The target is a leucine-rich repeat domain-containing protein from Sunxiuqinia. Its binding site centres on a strand near the C-terminus, flanked by loops and a helical stretch near the N-terminus.

Target sequence: MLLLLSLSVFSQESNPVELFEGRGITSTPQRIMDLSYQNLQEVPISTNLPGIEVLILDNNQLTELPNWINNLTNLRILSVRNNKLIEVNSLLSHCTKLEQLHLTGNAALTDLPNLSSCRNLMLVDVVGTRIREIPAHIRTMDHLYYFKYNPGEK

Starting minibinder: GLTLDERFDALFLALLEKAPPDMTAQEMLDLVREEFDDPDAVVRVLDRDGEVLAADPNPGIDPEKFPFVRGVERRIHNLVVELEVPEDQ

Predicted structure:
């Protein structure tokens, strides 16, 4: 049962949130916006909806998060896999309900901002980036329990 | 077969089930080796500040032999389990 839940991913109707001990999600989110595979170079301003709990931006051409990301105060899961991010804007730290951050495949990404205000942050995935170790400010966060990365030469 | 992510998930579920809160770092290391049968994996048990409390005698993964490595850190009670696992790409 828990293994099946661990295979859950963000999808439309069957977007079961990973609900199990050790995965950093405790309830099924209700407000999901999936903008994956849209050839986006920037996130449309129409996405600036404070009620969004899950924002999926996977497989686009984004080089940065939107400068209004801090308005998404109910955001729990942010996925920006396989984009062209070179940095993550520190305004993300204002999304204090954030539980999961998926940044897989942003090959030029070297650093994360200070996310200690995201006290619910439990899972960070930076596989396929240039982040080679867990940052000290993230390691000491009380609720972070899962960090995925590619160790190696800095 | 299971993906590496599924193998990590299964490991950490087993650790949460079997490791009491007062388990020592060496006992945790022994449990991880029991539950994650990969001879090429490097396992360390850390405190929350990143100080190594127990570790495999393995000196690390040779980047020339294994250019692609997956790493995870997972907190179990007051300990942090760190694995680095060679990954074929």
């Amino acid at each position: 049962m828990l293994l099946l839940l661990s295979l859950s991913v963000f999808s439309q109707e069957s977007n079961p949130v990973e609900l199990f001990e050790g995965r950093g999600i405790t309830s099924t989110p209700q407000r999901i916006m999936d903008l994956s595979y849209q050839n986006l170079q920037e996130v449309p301003i129409s996405t600036n909806l404070p009620g969004i709990e899950v924002l999926i931006l996977d497989n686009n051409q984004l080089t940065e998060l939107p400068n209004w990301i801090n308005n998404l105060t109910n955001l729990r899961i942010l996925s920006v896999r396989n984009n062209k991010l070179i940095e993550v804007n520190s305004l993300l730290s204002h999304c204090t309900k954030l539980e999961q951050l998926h940044l897989t495949g942003n090959a030029a990404l070297t650093d994360l901002p200070n996310l200690s205000s995201c006290r619910n942050l439990m899972l960070v995935d930076v596989v396929g980036t240039r982040i080679r170790e867990i940052p000290a400010h993230i390691r000491t966060m009380d609720h972070l329990y899962y960090f995925k990365y590619n160790p190696g030469e800095k | 077969g299971l993906t590496l992510d599924e193998r990590f998930d299964a490991l950490f579920l087993a650790l949460l089930e079997k490791a009491p809160p007062d388990m020592t770092a060496q006992e945790m290391l022994d449990l991880v080796r029991e539950e994650f049968d990969d001879p090429d994996a490097v396992v360390r048990v850390l405190d929350r500040d990143g100080e190594v409390l127990a570790a495999d005698p393995n000196p690390g993964i040779d980047p020339e032999k294994f250019p692609f490595v997956r790493g995870v850190e997972r907190r179990i009670h007051n300990l942090v389990v760190e694995l680095e696992v060679p990954e074929d790409q």

The binder has 89 residues, so higher numbers always belong to the target. Its third strand pairs with the target's, G71, E73 and R75 making backbone hydrogen bonds with Y149, F147 and Y145, respectively. Its first helix lies against Y146 and K148. All structures and changes in binding described here are predictions, with no measurement behind them.

## Position 16

Changing L to F at position 16 greatly worsens predicted affinity. In the first helix, L16 rests against target E21. The variant cannot be placed reliably, so a poor fit of the larger ring is only a guess. The starting design remains the template, the best design so far, on which the next change is made.

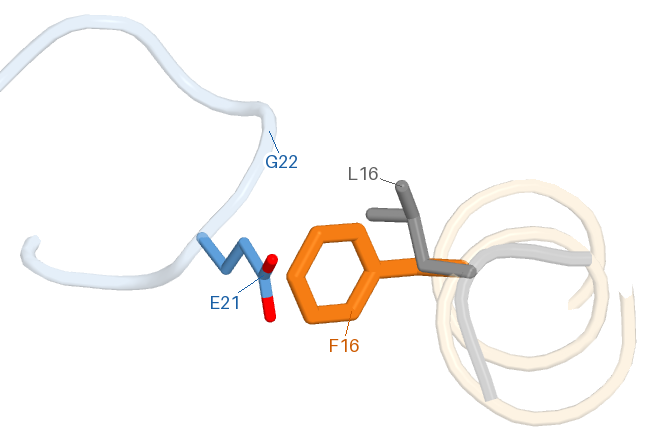
L to F at position 16, overlaid on the earlier pose near target E21 and G22, with the old side chain gray, the new orange and the target blue. Here and below, any dashes link polar atoms that lie close in one sampled model; the discussion ignores those that don't recur across predictions.

## Position 74

Changing R to Y at position 74 moves predicted binding upward. The arginine, in the pairing strand, touches Y145 and Y146, whereas the tyrosine touches only Y146. Binder R48 and R75 lose polar links to D142, but the backbones of binder F8 and D9 gain hydrogen bonds to Y146, and D9 meets target L19. A ring may help seat Y146 against the helix. This variant becomes the template.

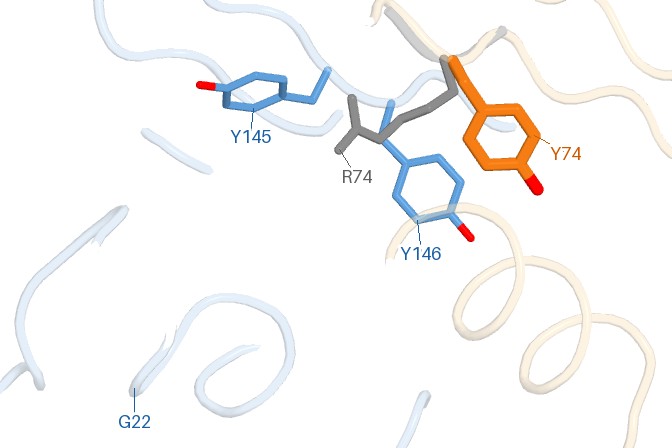
R to Y at position 74, with target G22, Y145 and Y146.

## Positions 9, 16 and 84

If the binder changes D to Q at position 9, L to M at 16 and E to D at 84, the complex is expected to form less readily. Q9 lacks the aspartate's salt bridge to K148 and side-chain hydrogen bond to Y146. M16, like leucine, only grazes target I25, while D84 adds a salt bridge to K154. The lost charge at 9 is a plausible cause, though not isolated here.

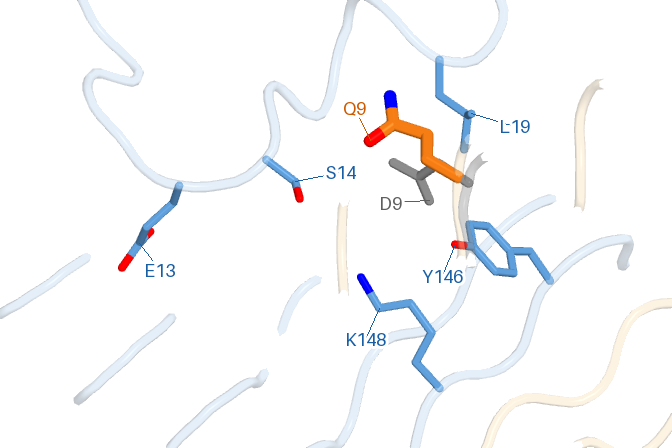
D to Q at position 9, with target L19, Y146 and K148.

## Position 84

With E to I at position 84, predicted affinity stays about where it was. Both side chains reach P151 from the fourth strand, suggesting that this contact needs no charge. The template keeps E84.

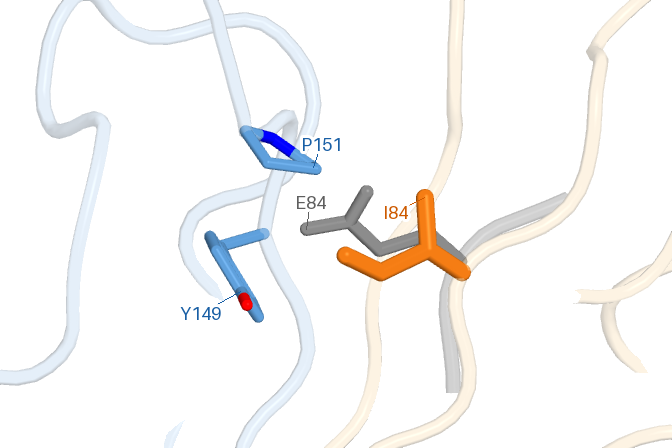
E to I at position 84, with target Y149 and P151.

## Position 9

Changing D to I at position 9 sharply worsens computed affinity. No dependable arrangement of the complex emerges, but a hydrocarbon side chain cannot replace the aspartate's bonds to Y146 and K148, which probably explains the loss.

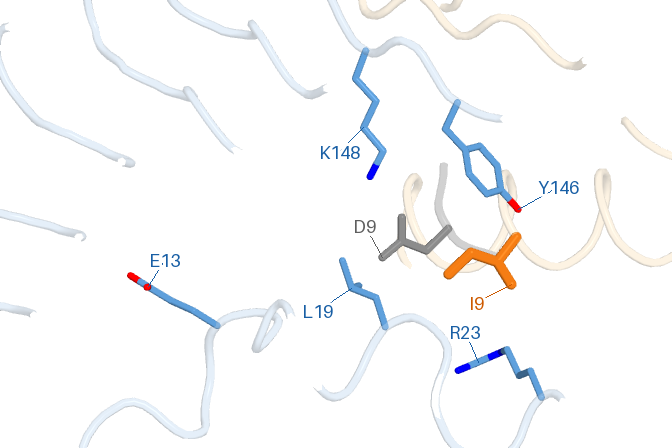
D to I at position 9, with target L19, Y146 and K148.

## Positions 8, 71 and 74

Changing F to I at position 8, G to F at 71 and Y to F at 74 sends predicted binding downward. I8 trades a backbone hydrogen bond to Y146 for packing, and F74 stays against that ring. F71 keeps its strand pairing and covers Y149 and P151, while binder V69 and E84 lose P151. The new ring may displace them, but the three effects cannot be separated.

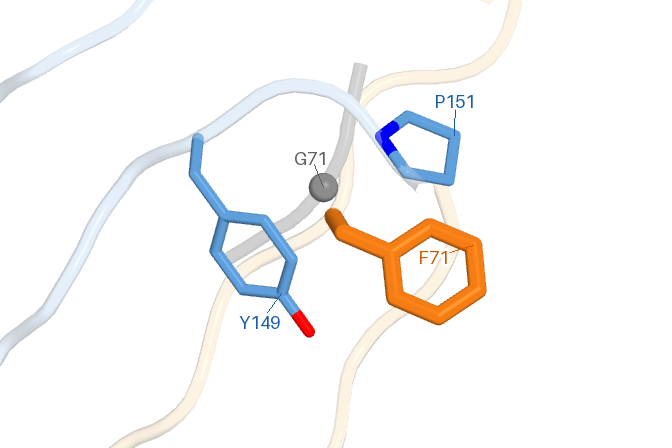
G to F at position 71, with target Y149 and P151.

## Position 63

If the binder changes P to K at position 63, the complex is predicted to form about as readily. This loop position goes from no lasting contact to brushing G152, and binder R75 loses a hydrogen bond to the M141 backbone. The position seems peripheral, and the change is dropped.

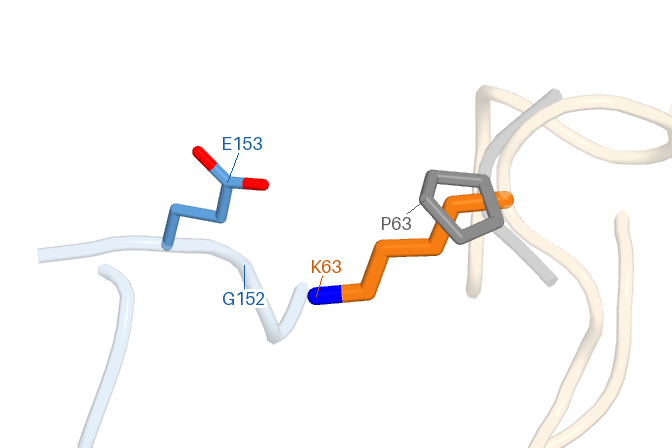
P to K at position 63, with target G152 and E153.

## Position 3

With T to K at position 3, modelled affinity is essentially unchanged. The loop threonine only skims target E13, and lysine finds no stable partner despite its complementary charge. The template retains T3.

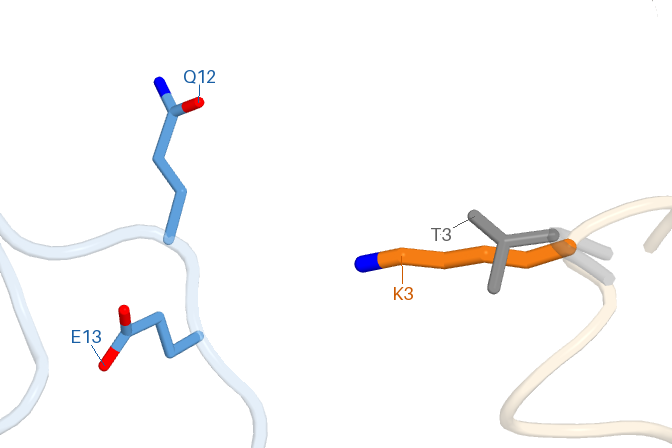
T to K at position 3, with target Q12 and E13.

## Position 8

Changing F to L at position 8 greatly improves predicted affinity. The backbone hydrogen bond to Y146 persists, and binder V72 gains contact with K148. The smaller side chain may let helix and strand settle together, although the contacts hardly explain so large a gain. L8 enters the template.

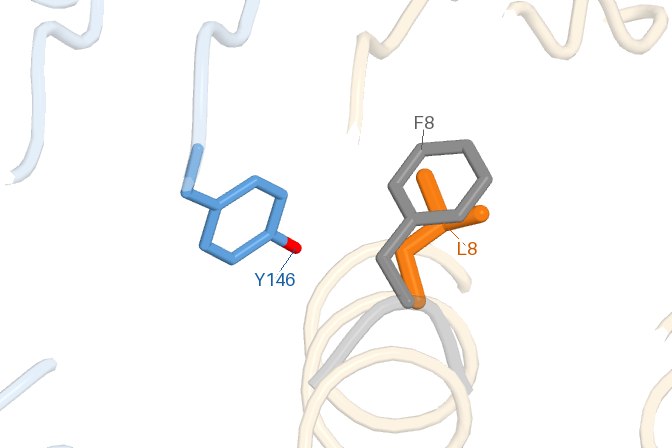
F to L at position 8, with target Y146.

## Position 71

Changing G to F at position 71, now alone, drives predicted binding steeply downward. The ring again lies on Y149 and P151 with the backbone pairing intact, but binder V69 loses P151, V72 loses K148, and F12 loses target L19. Glycine probably permits a close approach that a bulky side chain obstructs.

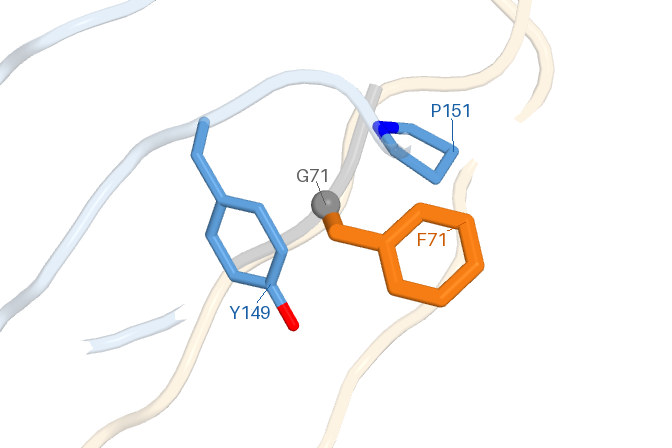
G to F at position 71, with target Y149 and P151.

## Positions 8, 42 and 73

If the binder changes L to I at position 8, V to T at 42 and E to R at 73, the complex is expected to form far less readily. I8 adds packing against Y146, and position 42, in the first strand, stays off the interface. R73 keeps its contacts with I134 and F147 but exchanges the salt bridge to R139 for a hydrogen bond to that residue's backbone. The charge reversal is the likeliest cause, though untested alone.

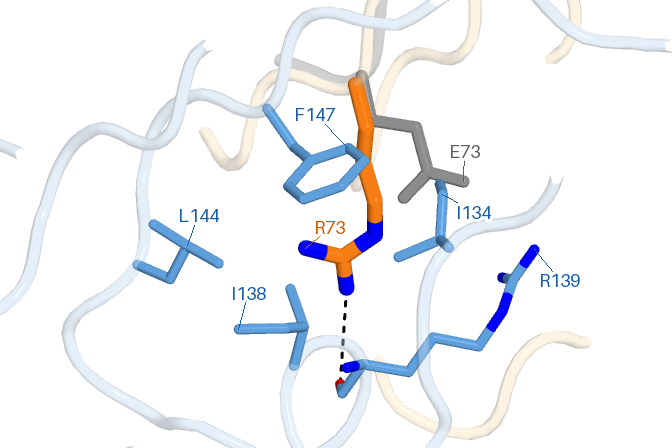
E to R at position 73, with target I134, R139 and F147.

## Positions 8, 71 and 82

With L to F at position 8, G to E at 71 and E to Y at 82, predicted affinity falls sharply. E71 contacts Y149 and P151 but forfeits the backbone pairing, and binder V69 loses its hydrogen bond to N150. Position 82 only grazes Y149 either way. F8 adds packing on Y146 yet undoes a favorable change, so both it and the frayed strand may contribute.

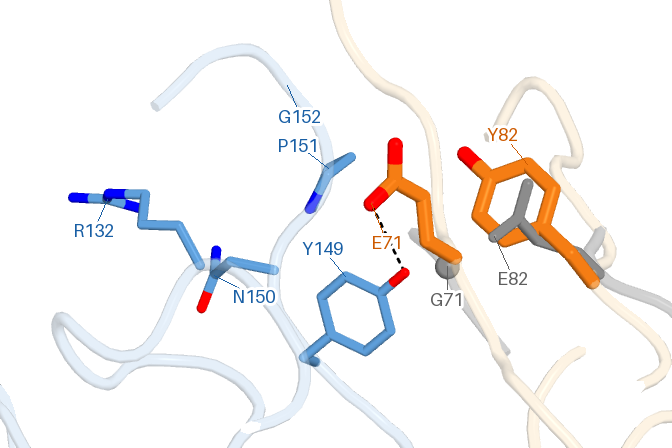
G to E at position 71 and E to Y at 82, with target Y149, N150 and P151.

## Positions 16, 48 and 75

Changing L to Y at position 16, R to Y at 48 and R to E at 75 greatly worsens modelled affinity. Position 16 moves from Y145 to target I25 and L144, while loop position 48 remains marginal. E75 keeps its pairing with Y145 but loses the arginine's hydrogen bonds to the R139 and L144 backbones. It also sits near D142, which probably repels it.

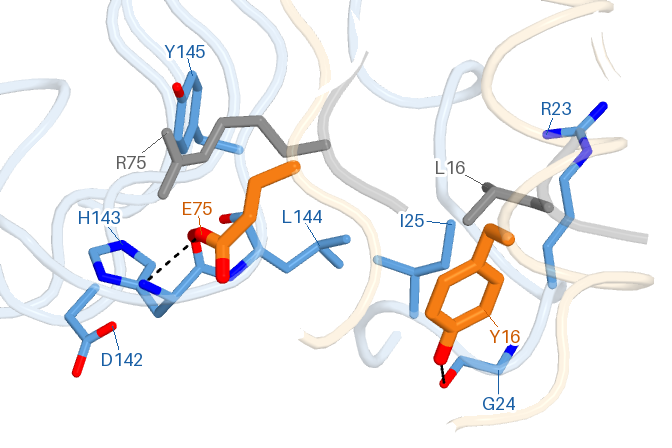
R to E at position 75 and L to Y at 16, with target I25, D142, L144 and Y145.

## Position 75

Changing R to E at position 75 by itself pushes predicted binding far downward. The binder shifts on the target, position 75 loses its stable contacts, and binder L8 gives up its hydrogen bond to Y146. This target loop, with its backbone carbonyls and acidic D142, appears to suit a positive hydrogen-bond donor.

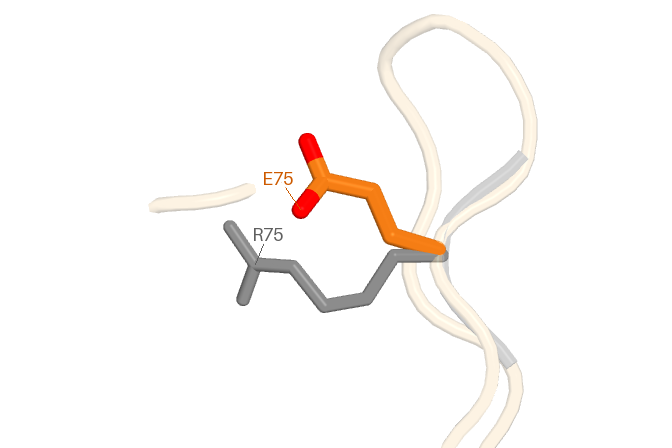
R to E at position 75, with the old binder overlaid on the new pose and no target residue near enough to draw.

## Positions 13, 48 and 74

If the binder changes L to W at position 13, R to K at 48 and Y to W at 74, the complex is predicted to form about as readily. In the helix, W13 adds target F20 and I25 to the leucine's partners, L19 and R23. K48 has no lasting contact, and W74 stays on Y146. The backbones of binder L8 and D9 lose their bonds to Y146, perhaps offsetting the added packing. The template is unchanged.

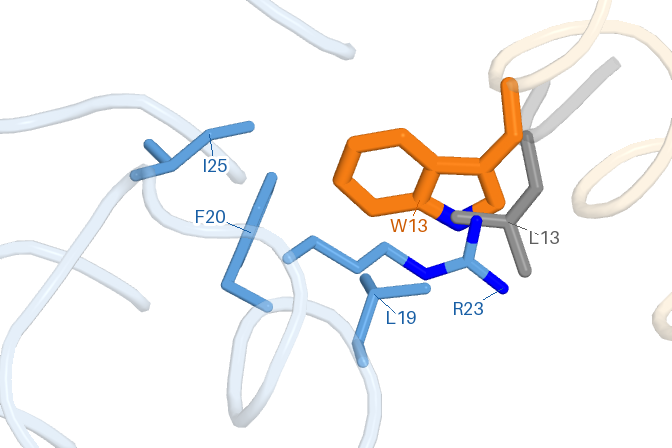
L to W at position 13, with target L19, F20, R23 and I25.

## Positions 13, 48 and 74 again

With L to F at position 13, R to K at 48 and Y to F at 74, predicted affinity rises. F13 keeps target L19 and R23 and adds F20, K48 skims D142, and F74 holds Y146. As with the tryptophans, binder F12 and L16 gain L144 and L8 loses its bond to Y146, but here D9 keeps its backbone bond. The smaller rings may fit with less disturbance, though no single change can be credited. All three enter the template.

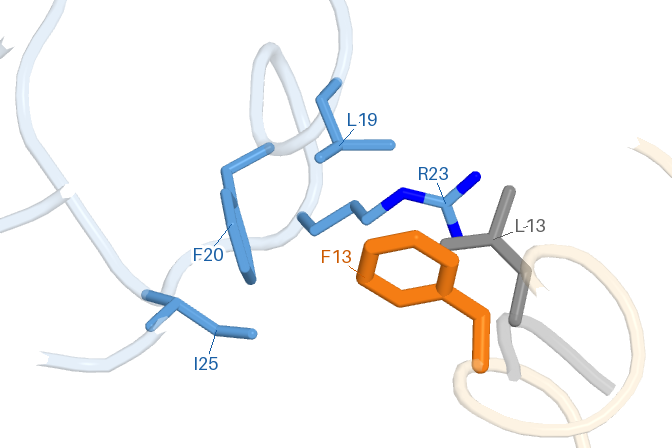
L to F at position 13, with target L19, F20, R23 and I25.

## Position 9 again

Changing D to Y at position 9 worsens predicted affinity. Tyrosine keeps touching target L19 and Y146 and reaches L123, but the hydrogen bonds to Y146 disappear and the K148 salt bridge becomes a hydrogen bond. Binder R70 also comes near the like-charged K148. Extra packing apparently cannot replace the carboxylate, and D9 stays.

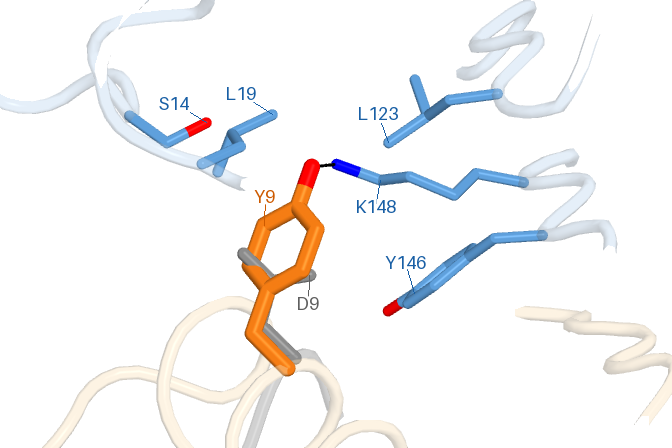
D to Y at position 9, with target L19, L123, Y146 and K148.

## The resulting design

The best design carries F to L at position 8, L to F at 13, R to K at 48 and R to F at 74, and is predicted to bind far better than the start.

Final sequence: GLTLDERLDALFFALLEKAPPDMTAQEMLDLVREEFDDPDAVVRVLDKDGEVLAADPNPGIDPEKFPFVRGVEFRIHNLVVELEVPEDQ

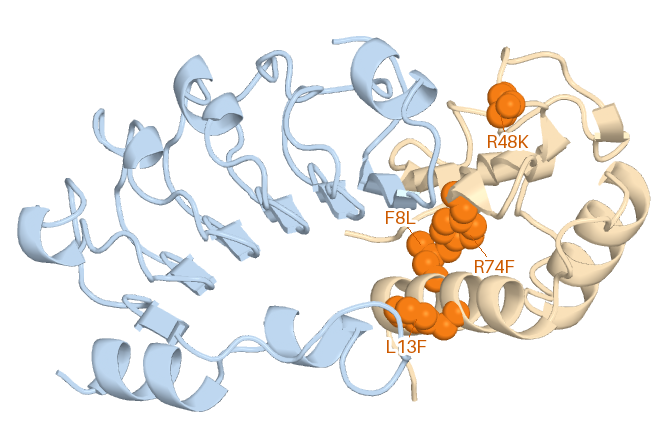
The final complex, with the target pale blue, the binder pale orange and side chains that differ from the start as orange spheres.

The predictions favor a binder strand paired with target Y145 to Y149, with glycine at 71, an acid at 73 facing R139, an aromatic ring at 74 against Y146, and arginine at 75 beside the D142 loop. In the binder's helix they favor aspartate at 9 for Y146 and K148, leucine at 8 and 16, and, at least alongside K48 and F74, phenylalanine at 13 against target L19 and F20. Binder positions 3, 63 and 84 tolerate the single changes tried. The predictions disfavor bulk at 71, large rings at 16, loss of the carboxylate at 9, and charge reversal at 75 and probably at 73.